# An antibody Fv against an HMA domain-containing protein

The target is an HMA domain-containing protein from Actinomycetes: MITVAYSLVAYRIAGLSPETCGHCLAAIKSELIQVPGVVGVEVDPAEGRVSVLTDGPVGEEQVRVAVEAAGCAVADS

The starting Fv, with heavy (HC) and light (LC) chains each numbered sequentially: VH: QITLKESGPTLVKPTQTLTLTCTVSGFDVEFYLMNWIRQPPGKALEWLGVILNGDKEHYNAAFMSRLTITKDNSKNQVVLTMNNMDPVDTATYYCARLRLRGETALIRYWGQGTLVTVSS VL: DIQMTQSPSSLSASVGDRVTITCKASQDVENYVAWYQQKPGKAPKLLIYDATNRATGVPDRFSGSGYGTDFTFTISSLQPEDIATYFCQQYKNLTNTFGQGTKLEIK

Computed backbone of the complex, before any changes:
Amino acid sequence: MITVAYSLVAYRIAGLSPETCGHCLAAIKSELIQVPGVVGVEVDPAEGRVSVLTDGPVGEEQVRVAVEAAGCAVADS
Amino acid sequence: QITLKESGPTLVKPTQTLTLTCTVSGFDVEFYLMNWIRQPPGKALEWLGVILNGDKEHYNAAFMSRLTITKDNSKNQVVLTMNNMDPVDTATYYCARLRLRGETALIRYWGQGTLVTVSS
Amino acid sequence: DIQMTQSPSSLSASVGDRVTITCKASQDVENYVAWYQQKPGKAPKLLIYDATNRATGVPDRFSGSGYGTDFTFTISSLQPEDIATYFCQQYKNLTNTFGQGTKLEIK
């Protein structure tokens, strides 16, 4: 009954920078939020990172695929 | 400029349902994790719950049977509903935005707070 | 559920004094501890995060230390405007638990 186990992991995303536009940042958040098991997302362009909070199994590859699905010039690493 | 503002102040009678609305600006509530925290007079802060992305909720076990947190993205609002209020629920209620920082979660932005008084 | 036990519950000190407040976590929280200042009628204001880091704009007289379960918050030279309640918070998990607070007064 107690707790859903949550995991918070940061991922470095090549191409994510302070130069990344607001539309791209919103698209990245939107794609990541849709990944099954993702319950929180924060995009940090200054650090080139995305923080992902999960309540189920989510791997690095699922995250990178979702970032690529945003259709911006980020995340080809 | 990031701001959070709770509705109220509110007076409710015992057994009634409390509804508080937090209106935010400077960010889209849809994309952020929003908390409710309360502070009874002269006592410690009590975390009530968080609404996560995808409208998932995680509540303090002590309150989960009578607590609901929802978002209204079109109005940029977060709503707390707490059933069966009792005088011990008298407190200042805060909405707050959780900031994810790598492998940690920190409450960085707080509303000004709203007093809820539960009395006959 | 991680408990934060804070001491003392109240403290009276003179301007210029060094003030120390402690928090003990019931489980290892690494460095995921924050310290807040709360003045009457106001929302908490973040002073220290990750146990040792001052938040932006926070004066140098405020500092924090600790790792694991034992944490210390220090005001090196108390000022009149530091009258407030101070409390710790752990954030290793989403449930975020708070110490009960230390009411600081100037005598």

All structures and changes in binding described here are computed, not measured.

## CDR-H1, CDR-H2 and their neighbours

The first mutant is HC L33V/R99L. HC Leu33 rests on target Gly40, and HC Arg99 grazes target Glu42. Predicted affinity falls relative to the reference, the best design so far, which here is the starting Fv. The mutant cannot be placed reliably, and these modest contacts do not explain the loss.

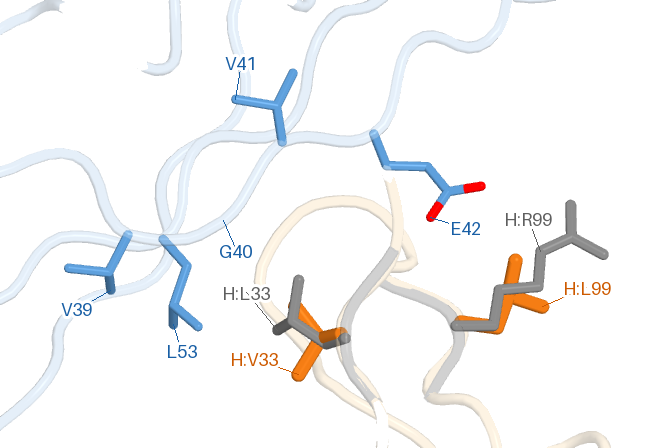
HC L33V/R99L, with old side chains gray, new ones orange, and target residues including Gly40 and Glu42 blue. In every panel, a dashed line is a polar contact in that particular model; the text counts only contacts that most of the models share.

In HC F31L/N53P/K56Y, the outgoing HC Phe31 lies against target Lys29 and Ile33, HC Asn53 hydrogen-bonds to the target backbone at Val39 and Val41, and HC Lys56 forms a salt bridge with target Asp55. Modelled binding deteriorates sharply, leaving no trustworthy structure. Proline may disrupt the backbone pairing, and tyrosine cannot replace the charge.

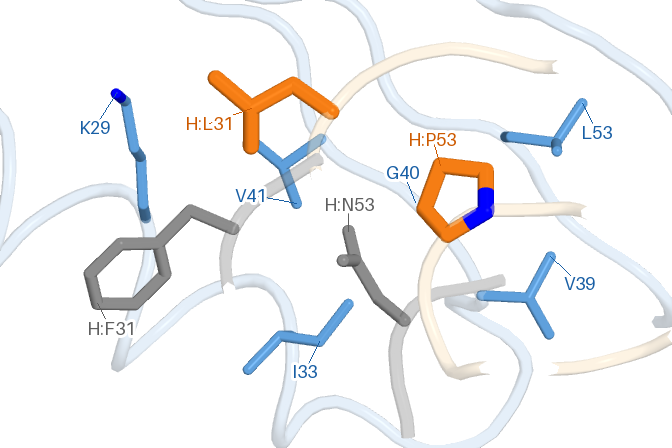
HC N53P and F31L near target Lys29, Ile33, Val39 and Val41.

HC K56I/H58V replaces the same lysine along with HC His58, which leans on target Tyr6. The predicted hold is much looser. No clear binding mode emerges, but leaving target Asp55 without its partner is a plausible cost.

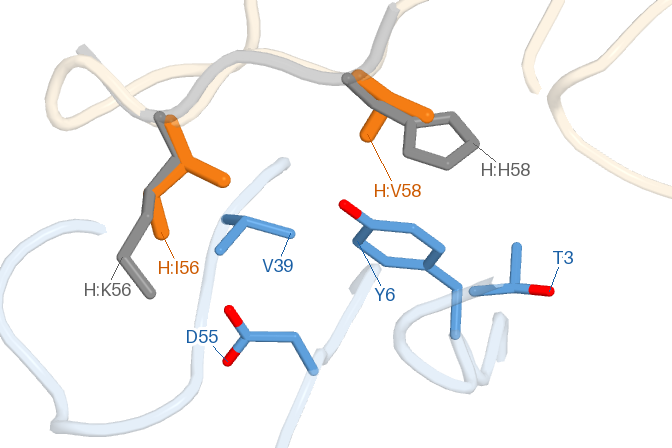
HC K56I/H58V laid onto the reference pose, beside target Tyr6, Val39 and Asp55.

HC F31Y/N53A/G102E revisits HC Phe31 and Asn53 and changes HC Gly102, whose backbone bonds to target Ser51. This mutant is predicted to bind better and becomes the reference. HC Tyr31 spans Lys29, Ser30 and Ile33 on the target helix, while HC Ala53 keeps the backbone bond to target Val39. HC Glu102 forms salt bridges with target Arg12 and Arg49, despite sitting near target Glu47, and the backbones of HC Leu100 and Arg101 gain bonds to target Arg49 and Ser51, respectively. Charge pairing may help, though the three mutations share the credit.

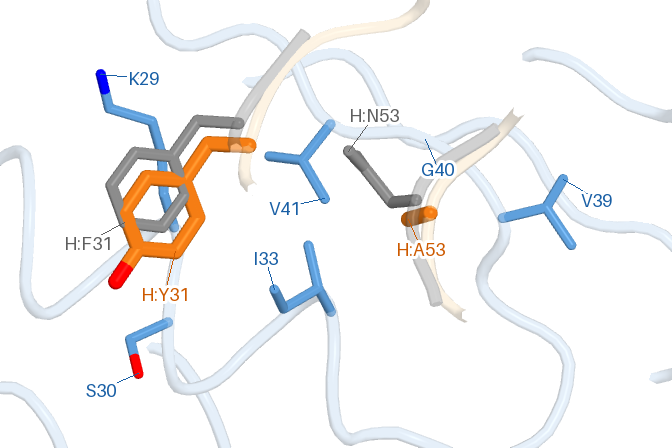
HC N53A and F31Y with target Lys29, Ser30, Ile33 and Val39.

## CDR-H3 and the target's strands

HC Y31D/K56A/E102D alters the ring on the helix and the side chains paired with target Asp55, Arg12 and Arg49. Association is strongly disfavored in the prediction, and no dependable complex results. Aspartate keeps the charge of HC Glu102 with less reach, but losing the ring or the lysine could matter as much.

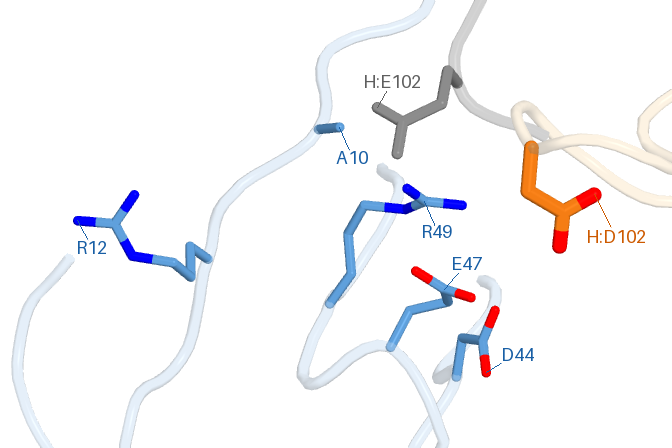
HC E102D among target Arg12, Glu47 and Arg49.

HC Y31L/L100N removes the same ring together with HC Leu100, which nestles among target Leu8, Gly40, Val41 and Glu42. The computed verdict is greatly reduced binding. The new geometry is uncertain, but a polar amide probably suits this largely nonpolar patch poorly.

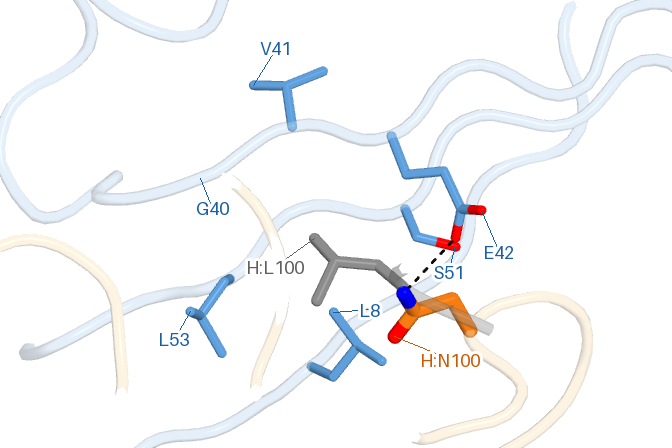
HC L100N over target Leu8, Gly40, Val41 and Glu42.

HC K56Y/L100N/R101Y changes that leucine, the lysine paired with target Asp55, and HC Arg101, whose backbone bonds to target Ser51. Predicted affinity falls steeply, with no settled placement. The mutant gives up both a salt bridge and a hydrophobic contact, and either might be responsible.

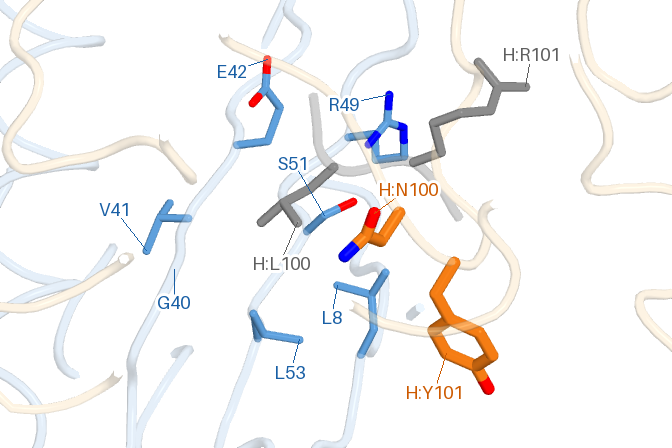
HC L100N and R101Y laid onto the reference pose, near target Leu8, Glu42, Arg49 and Ser51.

Next, HC R99N/L100R/E102Y is combined with LC L94Y. The original HC residues brush target Glu42, cover the patch around target Leu8 and pair with the target arginines, while LC Leu94 sits against target Tyr6 and Leu53. Modelled binding deteriorates severely, and the new contacts cannot be read. Putting a charge on the nonpolar patch while removing the acid is likely to be costly.

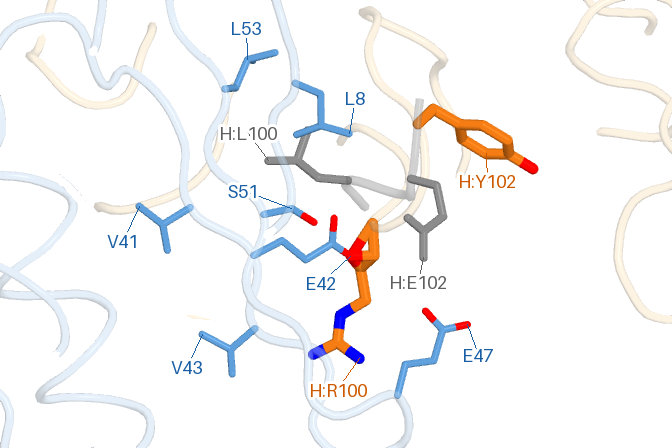
HC L100R and E102Y near target Leu8, Glu42 and Glu47.

HC E30D/H58F/L100F/E103Y changes HC Leu100 on its patch, plus HC Glu30, His58 and Glu103, which only skim target Ile33, Tyr6 and Leu8, respectively. The expected hold is far looser. With no reliable structure, one can only suspect that phenylalanine, although hydrophobic, is too bulky for the leucine's place.

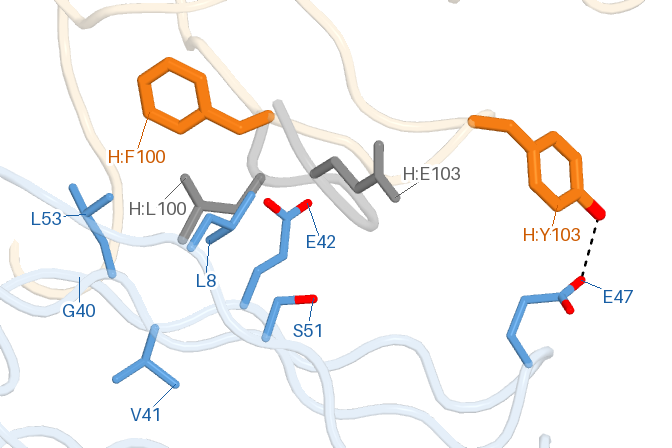
HC L100F and E103Y with target Leu8, Gly40, Glu42 and Leu53.

HC A53H/H58V/L100F replaces the alanine tucked against target Ile33 and Val39, the histidine near target Tyr6, and the same leucine. It is predicted to bind much worse than the reference and finds no convincing orientation. Crowding at HC 53 or 100 would be a reasonable explanation.

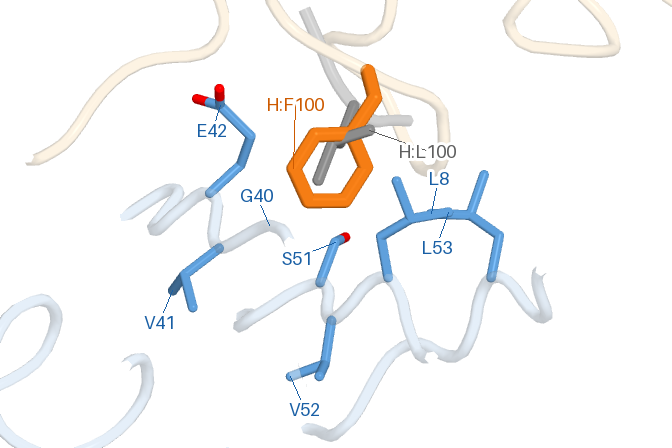
HC L100F against target Leu8, Val41, Ser51 and Leu53.

In HC L52I/E102Q, the original leucine touches target Tyr6 and Val39, and the glutamate pairs with target Arg12 and Arg49. Computed association is heavily disfavored, and the complex is ill defined. Glutamine keeps the length but drops the charge, which suggests the salt bridges matter, though the branching of isoleucine could also fit badly.

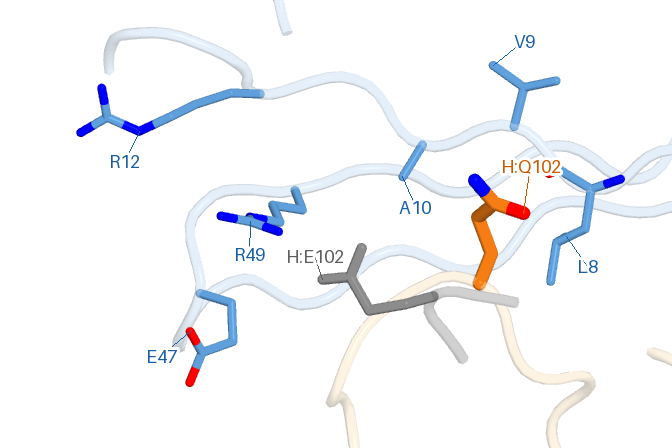
HC E102Q beside target Ala10, Arg12, Glu47 and Arg49.

## The helix contact and the edges of CDR-H3

HC Y31F/R97K takes the hydroxyl off the ring on the target helix and replaces HC Arg97, which just reaches target Glu42. The predicted verdict is greatly reduced binding. HC Phe31 keeps the helix contacts, but HC Lys97 makes no lasting contact, and the CDR-H3 backbone bonds to target Arg49 and Ser51 disappear. The arginine may therefore help hold that loop in position.

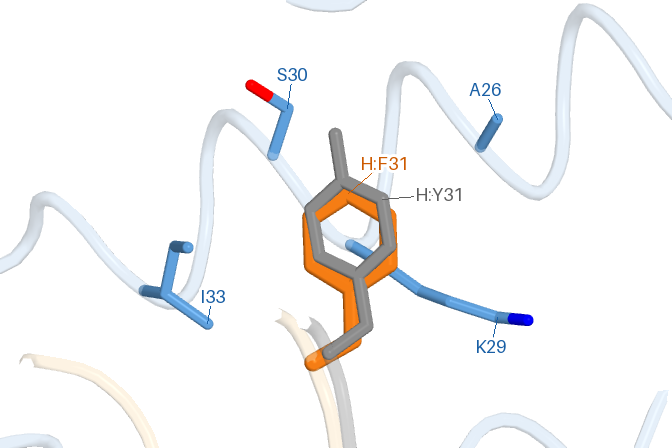
HC Y31F against target Ala26, Lys29, Ser30 and Ile33.

HC Y31S/L33Y/R101V/E103V changes the helix contact, HC Leu33 at the edge of target Val39, Gly40 and Leu53, and the residues that meet target Ser51 and Leu8. Modelled affinity drops a long way, with no credible arrangement to inspect. Serine probably covers the helix poorly, but the four mutations cannot be separated.

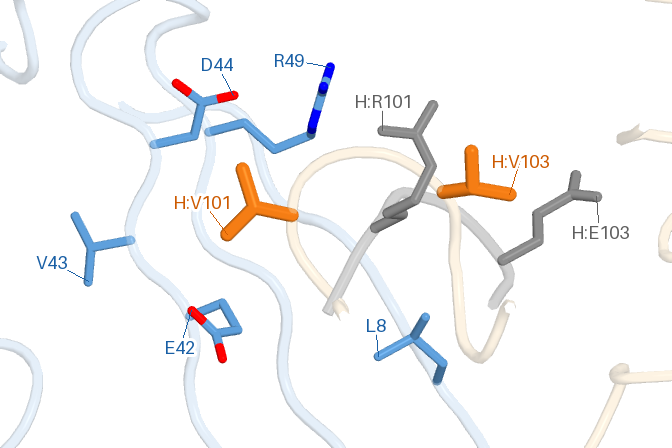
HC R101V and E103V near target Leu8, Glu42 and Arg49.

HC E30D/Y31A/H58F/R101E replaces the residues facing target Ile33, the histidine by target Tyr6, and the arginine whose backbone meets target Ser51. Predicted binding deteriorates markedly. The new contacts are unresolved, and loss of the aromatic ring at HC 31 is again one candidate cause.

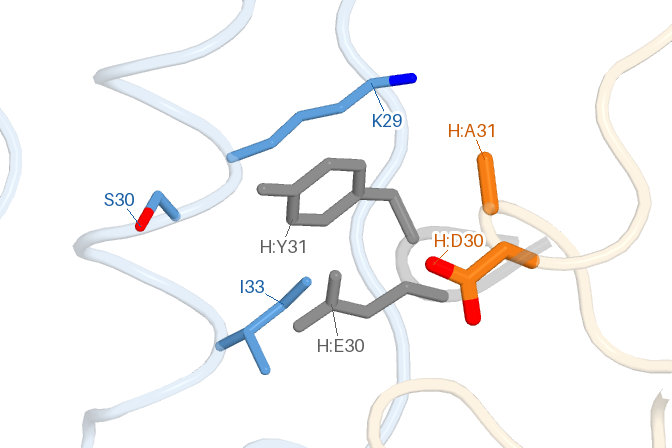
HC Y31A and E30D beside target Lys29, Ser30 and Ile33.

## Around target Val39 and Glu42

HC L33V/E103T changes residues in only glancing contact, the leucine with target Val39, Gly40 and Leu53, and the glutamate with target Leu8. The predicted hold is tighter, and this mutant becomes the reference. Both new side chains touch the same residues just as lightly, so the contacts do not explain the gain. HC L33V was also in the first mutant, so its effect cannot be judged apart from the mutations around it.

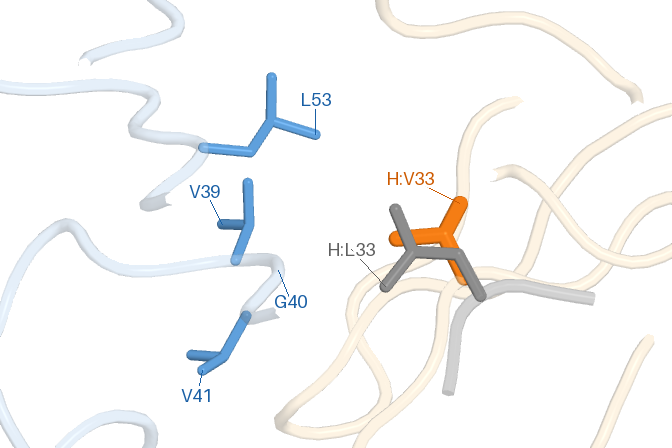
HC L33V near target Val39, Gly40, Val41 and Leu53.

In HC G54N/K56R/R99L/I107L, the original glycine and isoleucine have no persistent target contact, the lysine pairs with target Asp55, and the arginine grazes target Glu42. The mutant is predicted to bind better, and all four mutations pass into the reference. HC Asn54 now meets target Val39, HC Arg56 keeps the salt bridge, and HC Leu99 lies against target Glu42, while HC Leu107 makes no steady contact.

Elsewhere, HC Tyr31 gains a backbone bond with target Val41, HC His58 reaches target Ile2 and HC Glu102 reaches target Ala10, although HC Leu100 loses touch with target Leu53. The benefit may come from a closer fit across several loops.

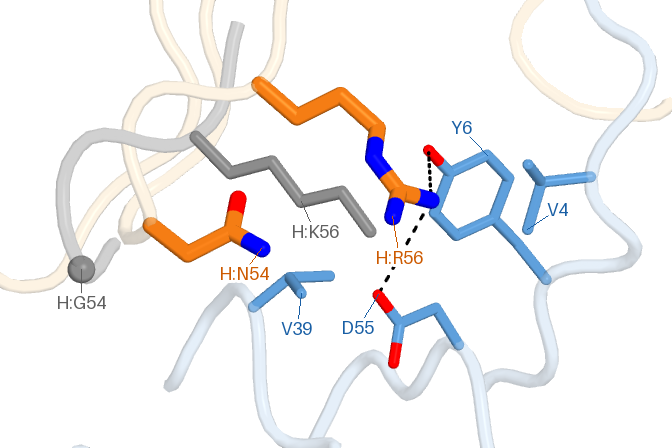
HC K56R and G54N with target Val4, Tyr6, Val39 and Asp55.

HC Y31F/L52G/R101T changes the ring on the helix, the leucine on target Tyr6 and Val39, and an arginine close to the like charge of target Arg49. Predicted association is about on par with the reference, which is retained. HC Phe31 keeps the tyrosine's contacts, HC Gly52 only brushes target Val39, and the HC Thr101 backbone bonds to target Arg49 and Ser51. Neighbours adjust, with HC Val33 settling onto target Val39 as HC Asn54 leaves it. Relief of charge repulsion may offset the lost packing.

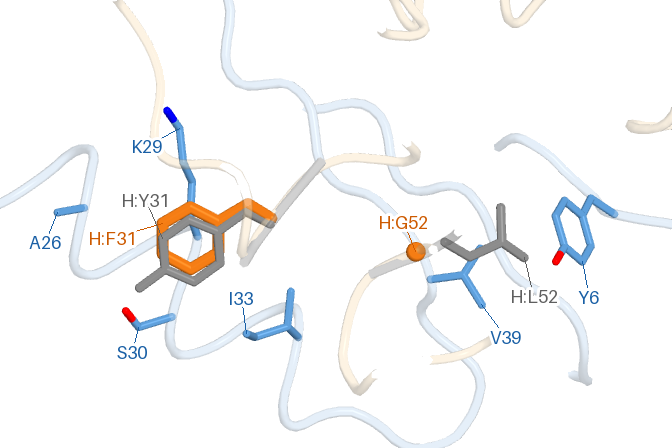
HC Y31F and L52G near target Tyr6, Lys29, Ile33 and Val39.

## The whole interface

The best design carries HC F31Y/L33V/N53A/G54N/K56R/R99L/G102E/E103T/I107L with an unchanged LC, and is predicted to bind far better than the start.

Its sequence is: VH: QITLKESGPTLVKPTQTLTLTCTVSGFDVEYYVMNWIRQPPGKALEWLGVILANDREHYNAAFMSRLTITKDNSKNQVVLTMNNMDPVDTATYYCARLLLRETTALLRYWGQGTLVTVSS VL: DIQMTQSPSSLSASVGDRVTITCKASQDVENYVAWYQQKPGKAPKLLIYDATNRATGVPDRFSGSGYGTDFTFTISSLQPEDIATYFCQQYKNLTNTFGQGTKLEIK

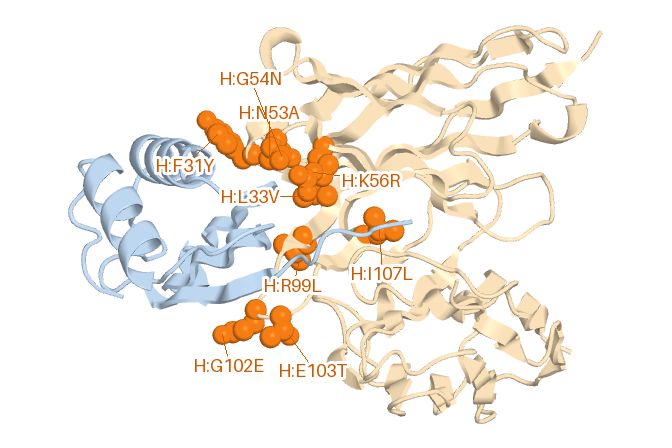
The final complex, with the target pale blue, the binder pale orange, and side chains that differ from the start as orange spheres.

The predictions favor an aromatic ring at HC 31 against the target helix, either tyrosine or apparently phenylalanine, and leucine at HC 100 on the strands around target Leu8 and Val41. They favor a small residue at HC 53 that preserves backbone pairing with target Val39. Matched charges surround these contacts: lysine or arginine at HC 56 for target Asp55, arginine at HC 97 for target Glu42, and glutamate at HC 102 for target Arg12. HC His58, HC Leu52 and LC Leu94 cover target Tyr6, although HC Leu52 can be spared in at least one combination.

Every mutant carries several mutations, so these preferences are inferences. With that caution, the predictions argue against nonaromatic residues at HC 31, proline or histidine at HC 53, uncharged replacements for the salt-bridging residues at HC 56 and 102, and polar, charged or bulkier substitutes for HC Leu100.